# Changing a nanobody against a hydrolase, one residue at a time

The target is a hydrolase, an enzyme that uses water to break bonds. Our binder, a 125-residue nanobody, sits on a site made mostly of helices and loops, with both hydrophobic and charged side chains.

Target sequence: MIIAVDFDGTISRGEYPAIAGEQPYAGEVLRRLHEQGHYIIIWTCRTGERLLEAVNWLLERRIPFDRVNEHNPENIAQYGPGGRKVYAHCYIDDKNIGGFPGWIACQKEIERMETEYKTSRRHAL

Starting nanobody: QVQLVESGGGLVQPGGSLRLSCAASGFYFSYSEMNWVRQPPGKGLEWVSDINDDGSETTYADSVEGRFTIIRDNDKKMVYLQMTSLKTEDTAVYYCARGPRLEILGKVLLELAYEGQGTQVTVSS

Predicted complex (target, then binder):
């Protein structure tokens, strides 16, 4: 699946613009999701120097991603240049209504969603 | 599960040529940027080359530019590294890897990681 993930307060801890650490299990879960073949888009409000800092921080910790603030190329090819909202099958953000459930809960729900998605495709075939 | 399987390494003399192959499976290959990285004996990972998703853009480390060519075949899910004019300093384990090439404020950012077993290239007289 395509997964859009916010940076501040979701992967990282600290008061913006500071990066004071990693949210519990963020890197571990993202590495596992990426190893499972999920497509990870970092979707952040950071720009310029603050974005450079965030991306360097991710790379230093070996937290994987496929794109930063860009659509998946398949979506562009199929539907043309997208609007400002990044297309994804799910969105992980600490500002969601209901709050951030934590990375372990996100991993379990993504695994459930992928199983349901594969089952629906199997029945349609 | 993501799999990246490198092959085509071997022993060659200085000035020789070699073509490395990488077979990919288990992820959105046609929509992922691909890299070659290498690990010389007793040294850390060194970035070699990058190719974008459709193969229209390639970049090279200064040390290999003009001698190496990165190629991809999205139908076969393959990445290649055509190496010519090989030098003893090209001796390393070579890995293919997923990861975006980003340019932020004129700085190039690349992930130095690998997922496969690699293929050994040895250049000696």
């Amino acid at each position: 699946m395509i997964i859009a993930v916010d940076f501040d307060g979701t992967i990282s801890r600290g008061e913006y613009p500071a990066i004071a650490g990693e949210q519990p299990y963020a890197g571990e879960v993202l590495r596992r999701l990426h190893e499972q073949g999920h497509y990870i888009i970092i979707w952040t409000c950071r720009t310029g120097e603050r974005l450079l800092e965030a991306v360097n921080w991710l790379l230093e910790r070996r937290i994987p991603f496929d794109r930063v603030n860009e659509h998946n190329p398949e979506n562009i090819a199929q539907y043309g240049p997208g609007g400002r909202k990044v297309y994804a099958h799910c969105y992980i953000d600490d500002k969601n209504i209901g709050g951030f459930p934590g990375w372990i809960a996100c991993q379990k729900e993504i695994e459930r969603m992928e199983t349901e998605y594969k089952t629906s495709r199997r029945h349609a075939l | 599960q993501v799999q990246l399987v490198e092959s085509g390494g071997g022993l060659v003399q200085p000035g020789g040529s070699l073509r490395l192959s990488c077979a990919a499976s288990g992820f959105y290959f046609s929509y992922s940027e691909m890299n070659w990285v290498r690990q010389p004996p007793g040294k850390g990972l060194e970035w070699v080359s990058d190719i974008n998703d459709d193969g229209s853009e390639t970049t090279y480390a200064d040390s290999v530019e003009g001698r190496f060519t990165i190629i991809r075949d999205n139908d076969k899910k393959m990445v290649y590294l055509q190496m010519t004019s090989l030098k003893t300093e090209d001796t390393a384990v070579y890995y293919c890897a997923r990861g975006p090439r980003l340019e932020i404020l004129g700085k190039v950012l690349l992930e130095l990681a690998y997922e496969g077993q690699g293929t050994q290239v040895t250049v000696s007289s």

Every binding outcome here is inferred from computed structures, and nothing has been measured. Each variant is compared with the reference, meaning the best design so far. Numbering runs sequentially along each chain and follows no antibody scheme.

## F27L

Q: Does the F27L variant improve binding to the target?

A: No; predicted binding is about the same, so the reference stands. Binder F27 only grazes target G37, and leucine just brushes target Y117 and R121. Several contacts shift elsewhere, but this side chain seems to contribute little.

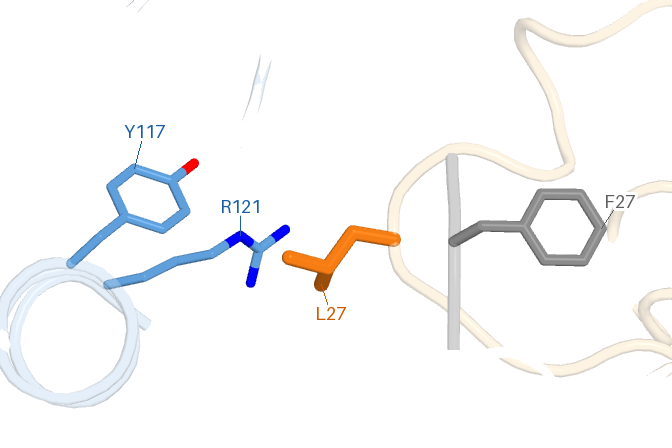
F27L with target Y117 and R121, the old binder overlaid on the new pose (old side chain gray, new one orange, target residues blue). Only one of the repeated predictions is pictured each time, with dashes for its possible hydrogen bonds; the text goes by what most predictions agree on, which may be fewer bonds.

## I104F

Q: Consider I104F. Does it raise, lower, or preserve binding?

A: It lowers predicted binding sharply. Binder I104 nestles against a hydrophobic helix face, target L51, L52 and V55. With phenylalanine, no reliable complex emerges. The ring is hydrophobic too, so its bulk or shape is the likely problem.

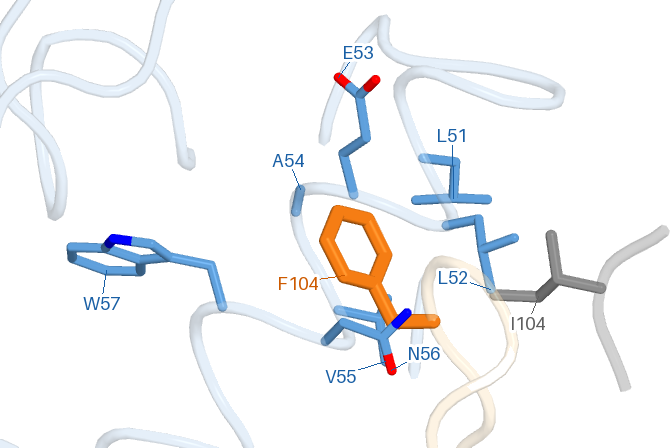
I104F overlaid on the reference pose, beside target L51 through W57.

## L109Y

Q: Does L109Y compromise binding relative to the reference?

A: Yes, severely, according to the prediction. Binder L109 rests on target L52 and V55, while the tyrosine variant cannot be placed with confidence. A larger ring with a polar tip probably fits this greasy surface poorly.

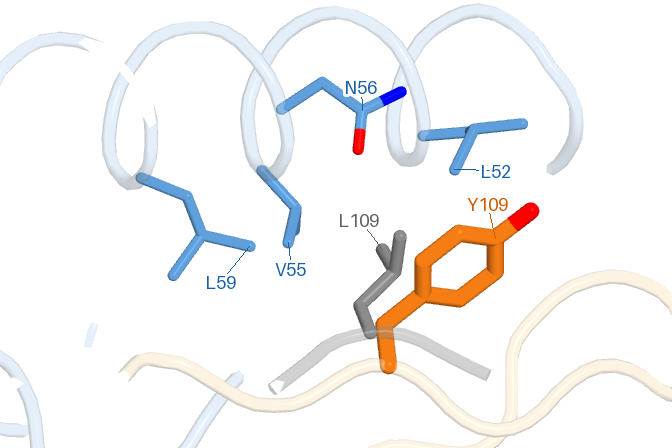
L109Y with target L52, V55, N56 and L59.

## L110Y

Q: L110Y: keep or toss, binding-wise?

A: Keep; predicted binding improves, and this becomes the reference. Both leucine and tyrosine only skim target L59. Elsewhere, binder F27 settles against target G37 and binder Y28 against target M1. The benefit may be indirect, since local contacts don't explain it.

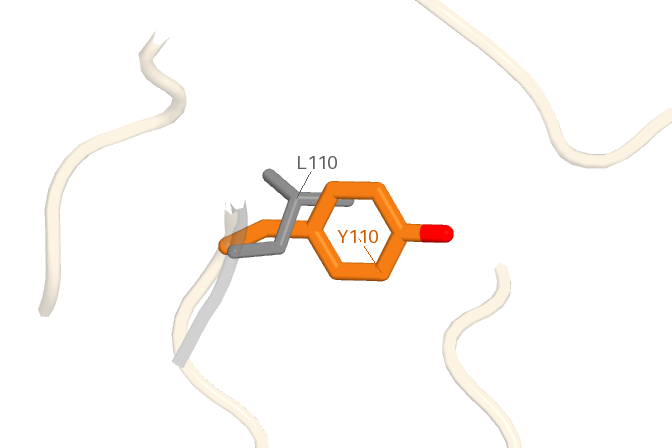
L110Y, with no target residue close enough to be drawn.

## P100I

Q: Is the P100I variant an improvement in binding?

A: No, it's a predicted regression. Binder P100 lies against target F65 and D66, whereas isoleucine reaches only F65. Binder Y114 gains hydrogen bonds to target H34 and E35, but binder Y31 and R98 each lose one, and binder E33 loses its salt bridge to target R67. Proline's rigid ring may hold the loop in a useful shape.

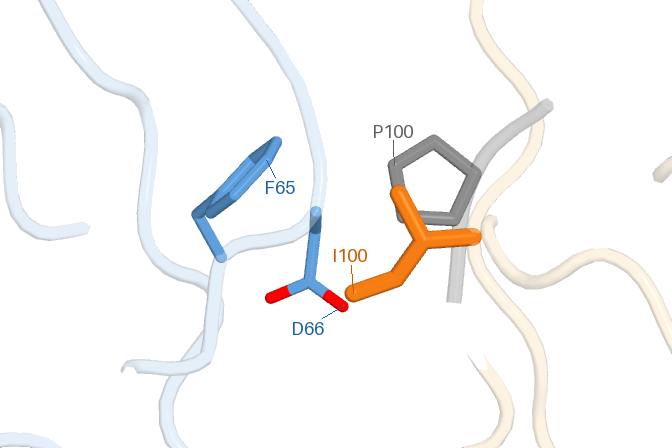
P100I with target F65 and D66.

## A113S

Q: Consider A113S. Does binding rise, fall, or hold?

A: It roughly holds in the prediction, so the reference keeps alanine. Binder A113 has no consistent contact, and serine lightly touches target H34 and P64. Binder E111 gains packing against target P64 and F65, perhaps offset by the lost salt bridge between binder E33 and target R67.

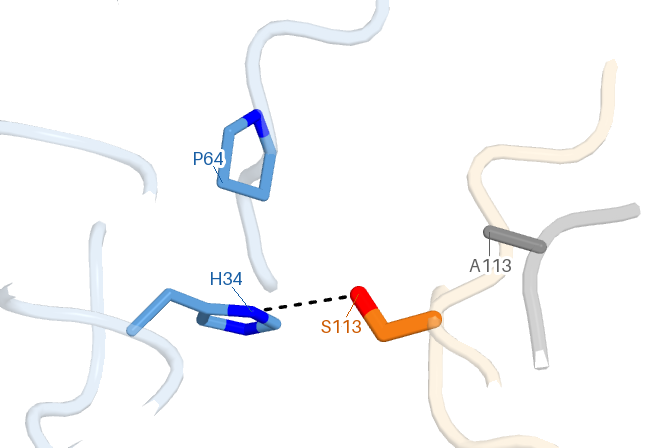
A113S with target H34 and P64, the old binder overlaid on the new pose.

## R98T

Q: Does R98T compromise binding?

A: Yes, modelled binding is far worse. Binder R98 leans on target H34 and hydrogen-bonds to both its side chain and its backbone. The variant has no convincing placement, and threonine is probably too short to make those bonds.

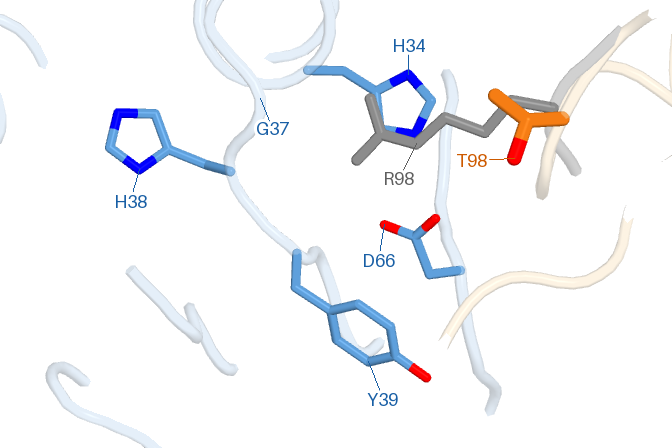
R98T overlaid on the reference pose, near target H34, Y39 and D66.

## R98K

Q: R98K: keep or toss?

A: Toss; predicted binding worsens greatly, again with no dependable pose. Lysine keeps the positive charge and much of the length. That suggests the grip on target H34 needs arginine's flat guanidinium group, which can donate hydrogen bonds from several nitrogens.

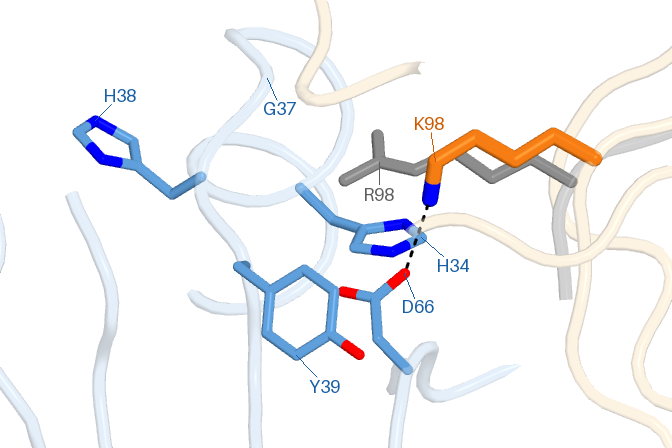
R98K with target H34, G37, H38, Y39 and D66.

## Y31N

Q: Does the Y31N variant bind the target better?

A: No, it's expected to bind worse. Binder Y31 makes a backbone hydrogen bond with target Y39 and lies against target P73 and E74. With asparagine, the pose is uncertain. A small polar side chain may offer too little packing surface.

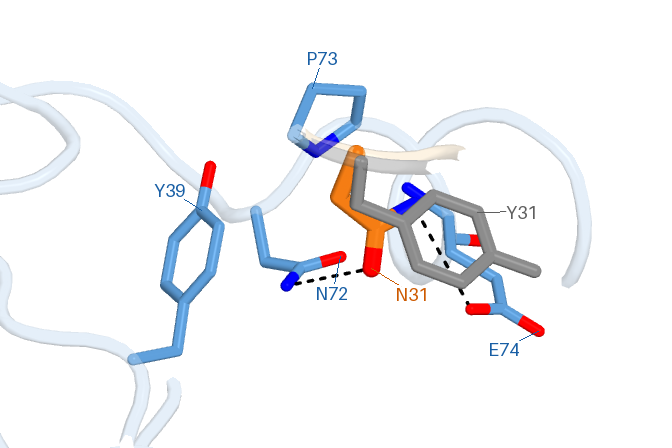
Y31N with target Y39, N72, P73 and E74.

## P100R

Q: Take P100R. Does it raise, lower, or preserve binding?

A: It lowers computed binding by a wide margin. Proline's fit against target F65 and D66 gives way to no trustworthy arrangement. Arginine might look like a partner for the acidic D66, but this spot seems to favor something compact and rigid.

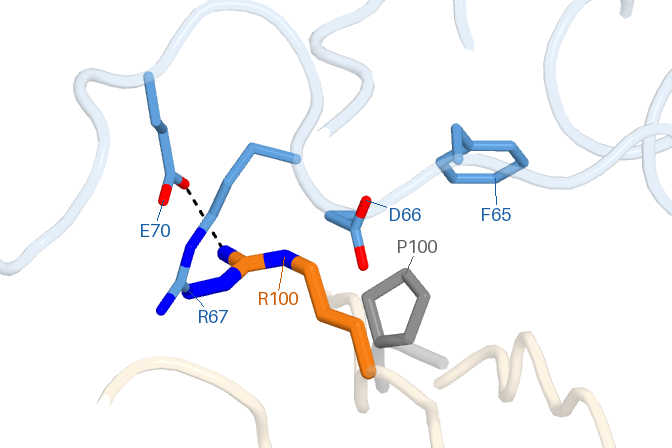
P100R with target F65, D66, R67 and E70.

## E111N

Q: Does E111N compromise binding relative to the reference?

A: No, it's a large predicted improvement, and the reference becomes L110Y+E111N. Binder E111 only brushes target L59. Asparagine tucks against target L59 and F65 and hydrogen-bonds to the backbone of I63. A neutral amide likely suits these hydrophobic neighbors better, and unlike charged glutamate it can donate a hydrogen bond. The gain comes despite binder E33 losing its bridge to target R67 and binder L109 leaving target L52.

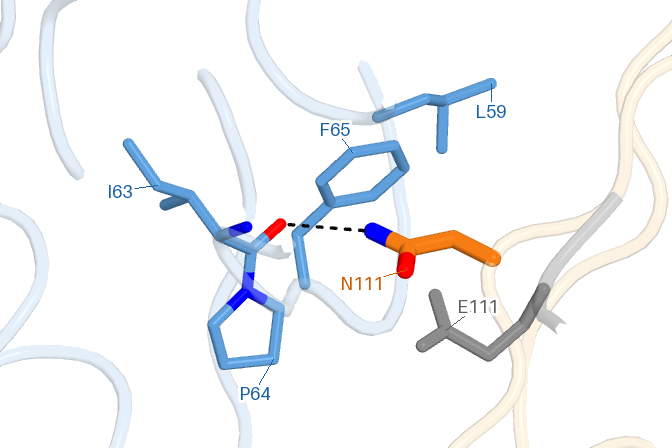
E111N with target L59, I63, P64 and F65.

## A113S on L110Y+E111N

Q: A113S on this reference: keep or toss?

A: Keep; predicted binding improves, and serine joins the reference. Binder A113 now grazes target H34, and serine adds only a faint touch on target P64, too little to explain the gain. The same change is neutral before E111N, so its value may depend on its neighbors.

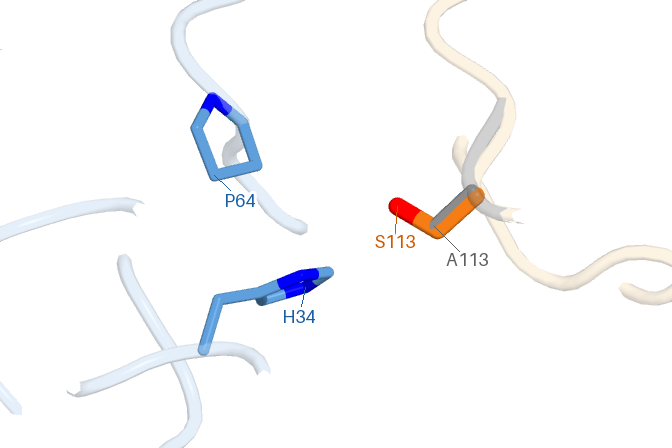
A113S with target H34 and P64.

## Y31F

Q: Does the Y31F variant represent an improvement in binding?

A: No, a predicted step back. In this reference, binder Y31 contacts target Y39, N72, P73 and E74, and hydrogen-bonds to E74. Phenylalanine loses that bond and the P73 contact, while binder D53 loses its salt bridge to target R67. A new backbone hydrogen bond to R67 and new bridges from binder E33 and R98 apparently don't compensate.

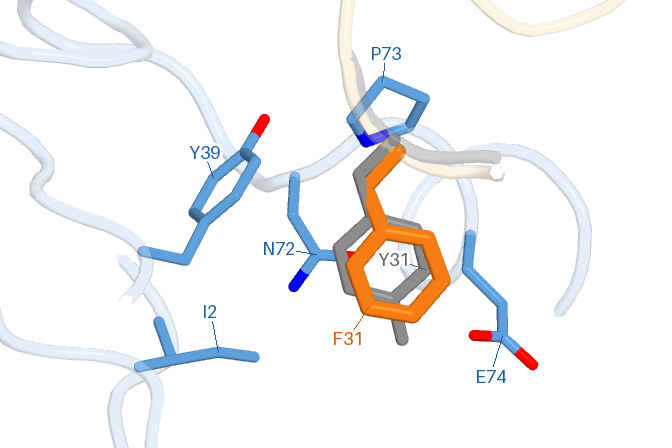
Y31F with target I2, Y39, N72, P73 and E74.

## Y28W

Q: Consider Y28W. Does it strengthen, weaken, or preserve binding?

A: It weakens modelled binding. Binder Y28 rests on target M1 and Y39 and hydrogen-bonds to the M1 backbone. Tryptophan adds contact with target I2 but drops that bond. Its bulk may also displace neighbors: binder F27 comes off target G37, and binder Y31 loses packing against target Y39 and N72.

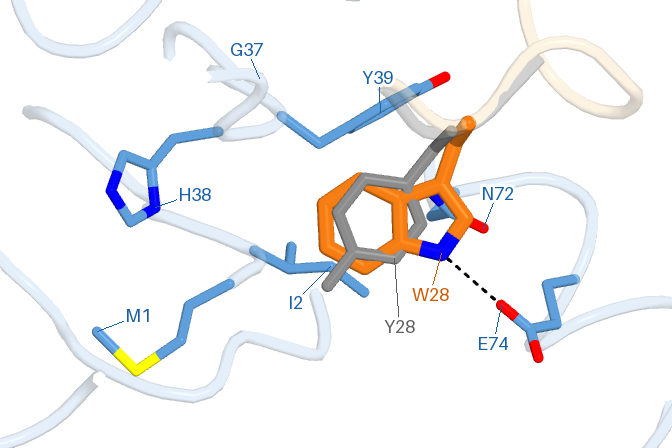
Y28W with target M1, I2, G37, Y39 and N72.

## Y31L

Q: Does Y31L compromise binding?

A: No, its predicted binding about matches the reference, which keeps tyrosine. Leucine retains the backbone hydrogen bond to target Y39 and the packing against Y39, N72, P73 and E74. As with phenylalanine, the hydrogen bond to target E74 and binder D53's bridge to target R67 disappear, and binder R98 pairs with target D66. Leucine, however, keeps hold of P73, hinting that this packing matters more than the hydroxyl or the aromatic ring.

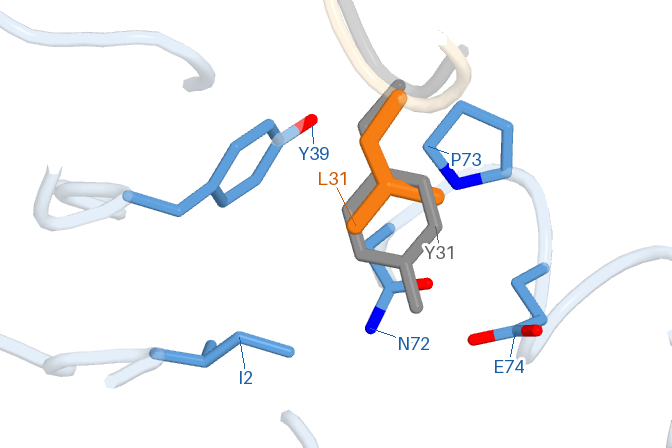
Y31L with target I2, Y39, N72, P73 and E74.

## The best design: L110Y+E111N+A113S

With these three changes, the nanobody has a confidently modelled interface and is predicted to bind far better than the starting design.

Final nanobody: QVQLVESGGGLVQPGGSLRLSCAASGFYFSYSEMNWVRQPPGKGLEWVSDINDDGSETTYADSVEGRFTIIRDNDKKMVYLQMTSLKTEDTAVYYCARGPRLEILGKVLYNLSYEGQGTQVTVSS

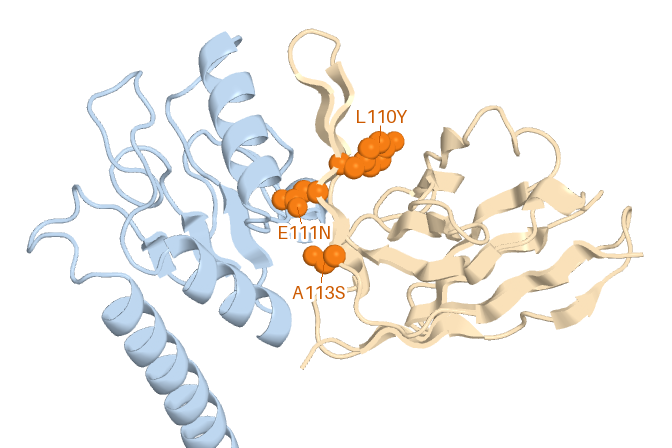
The final complex, target pale blue and binder pale orange, with the side chains of L110Y+E111N+A113S as orange spheres.

## What this target wants from a binder

The predictions favor arginine at binder position 98 to grip target H34, and proline at 100 against target F65 and D66. The helix face around target V55 suits the aliphatic side chains of binder I104 and L109. The largest gain comes from a neutral amide at binder 111, beside target L59, I63 and F65. Binder Y110 helps too, as does S113 once N111 is present, though neither makes much direct contact.

At binder 28, the predictions prefer tyrosine, which bonds to the target M1 backbone, over tryptophan. Binder 31 takes tyrosine or leucine, both of which reach target P73, while asparagine and phenylalanine fare worse.

The changes the predictions penalize most are aromatic rings at binder 104 or 109, arginine at 100, and replacing R98 with threonine or even lysine.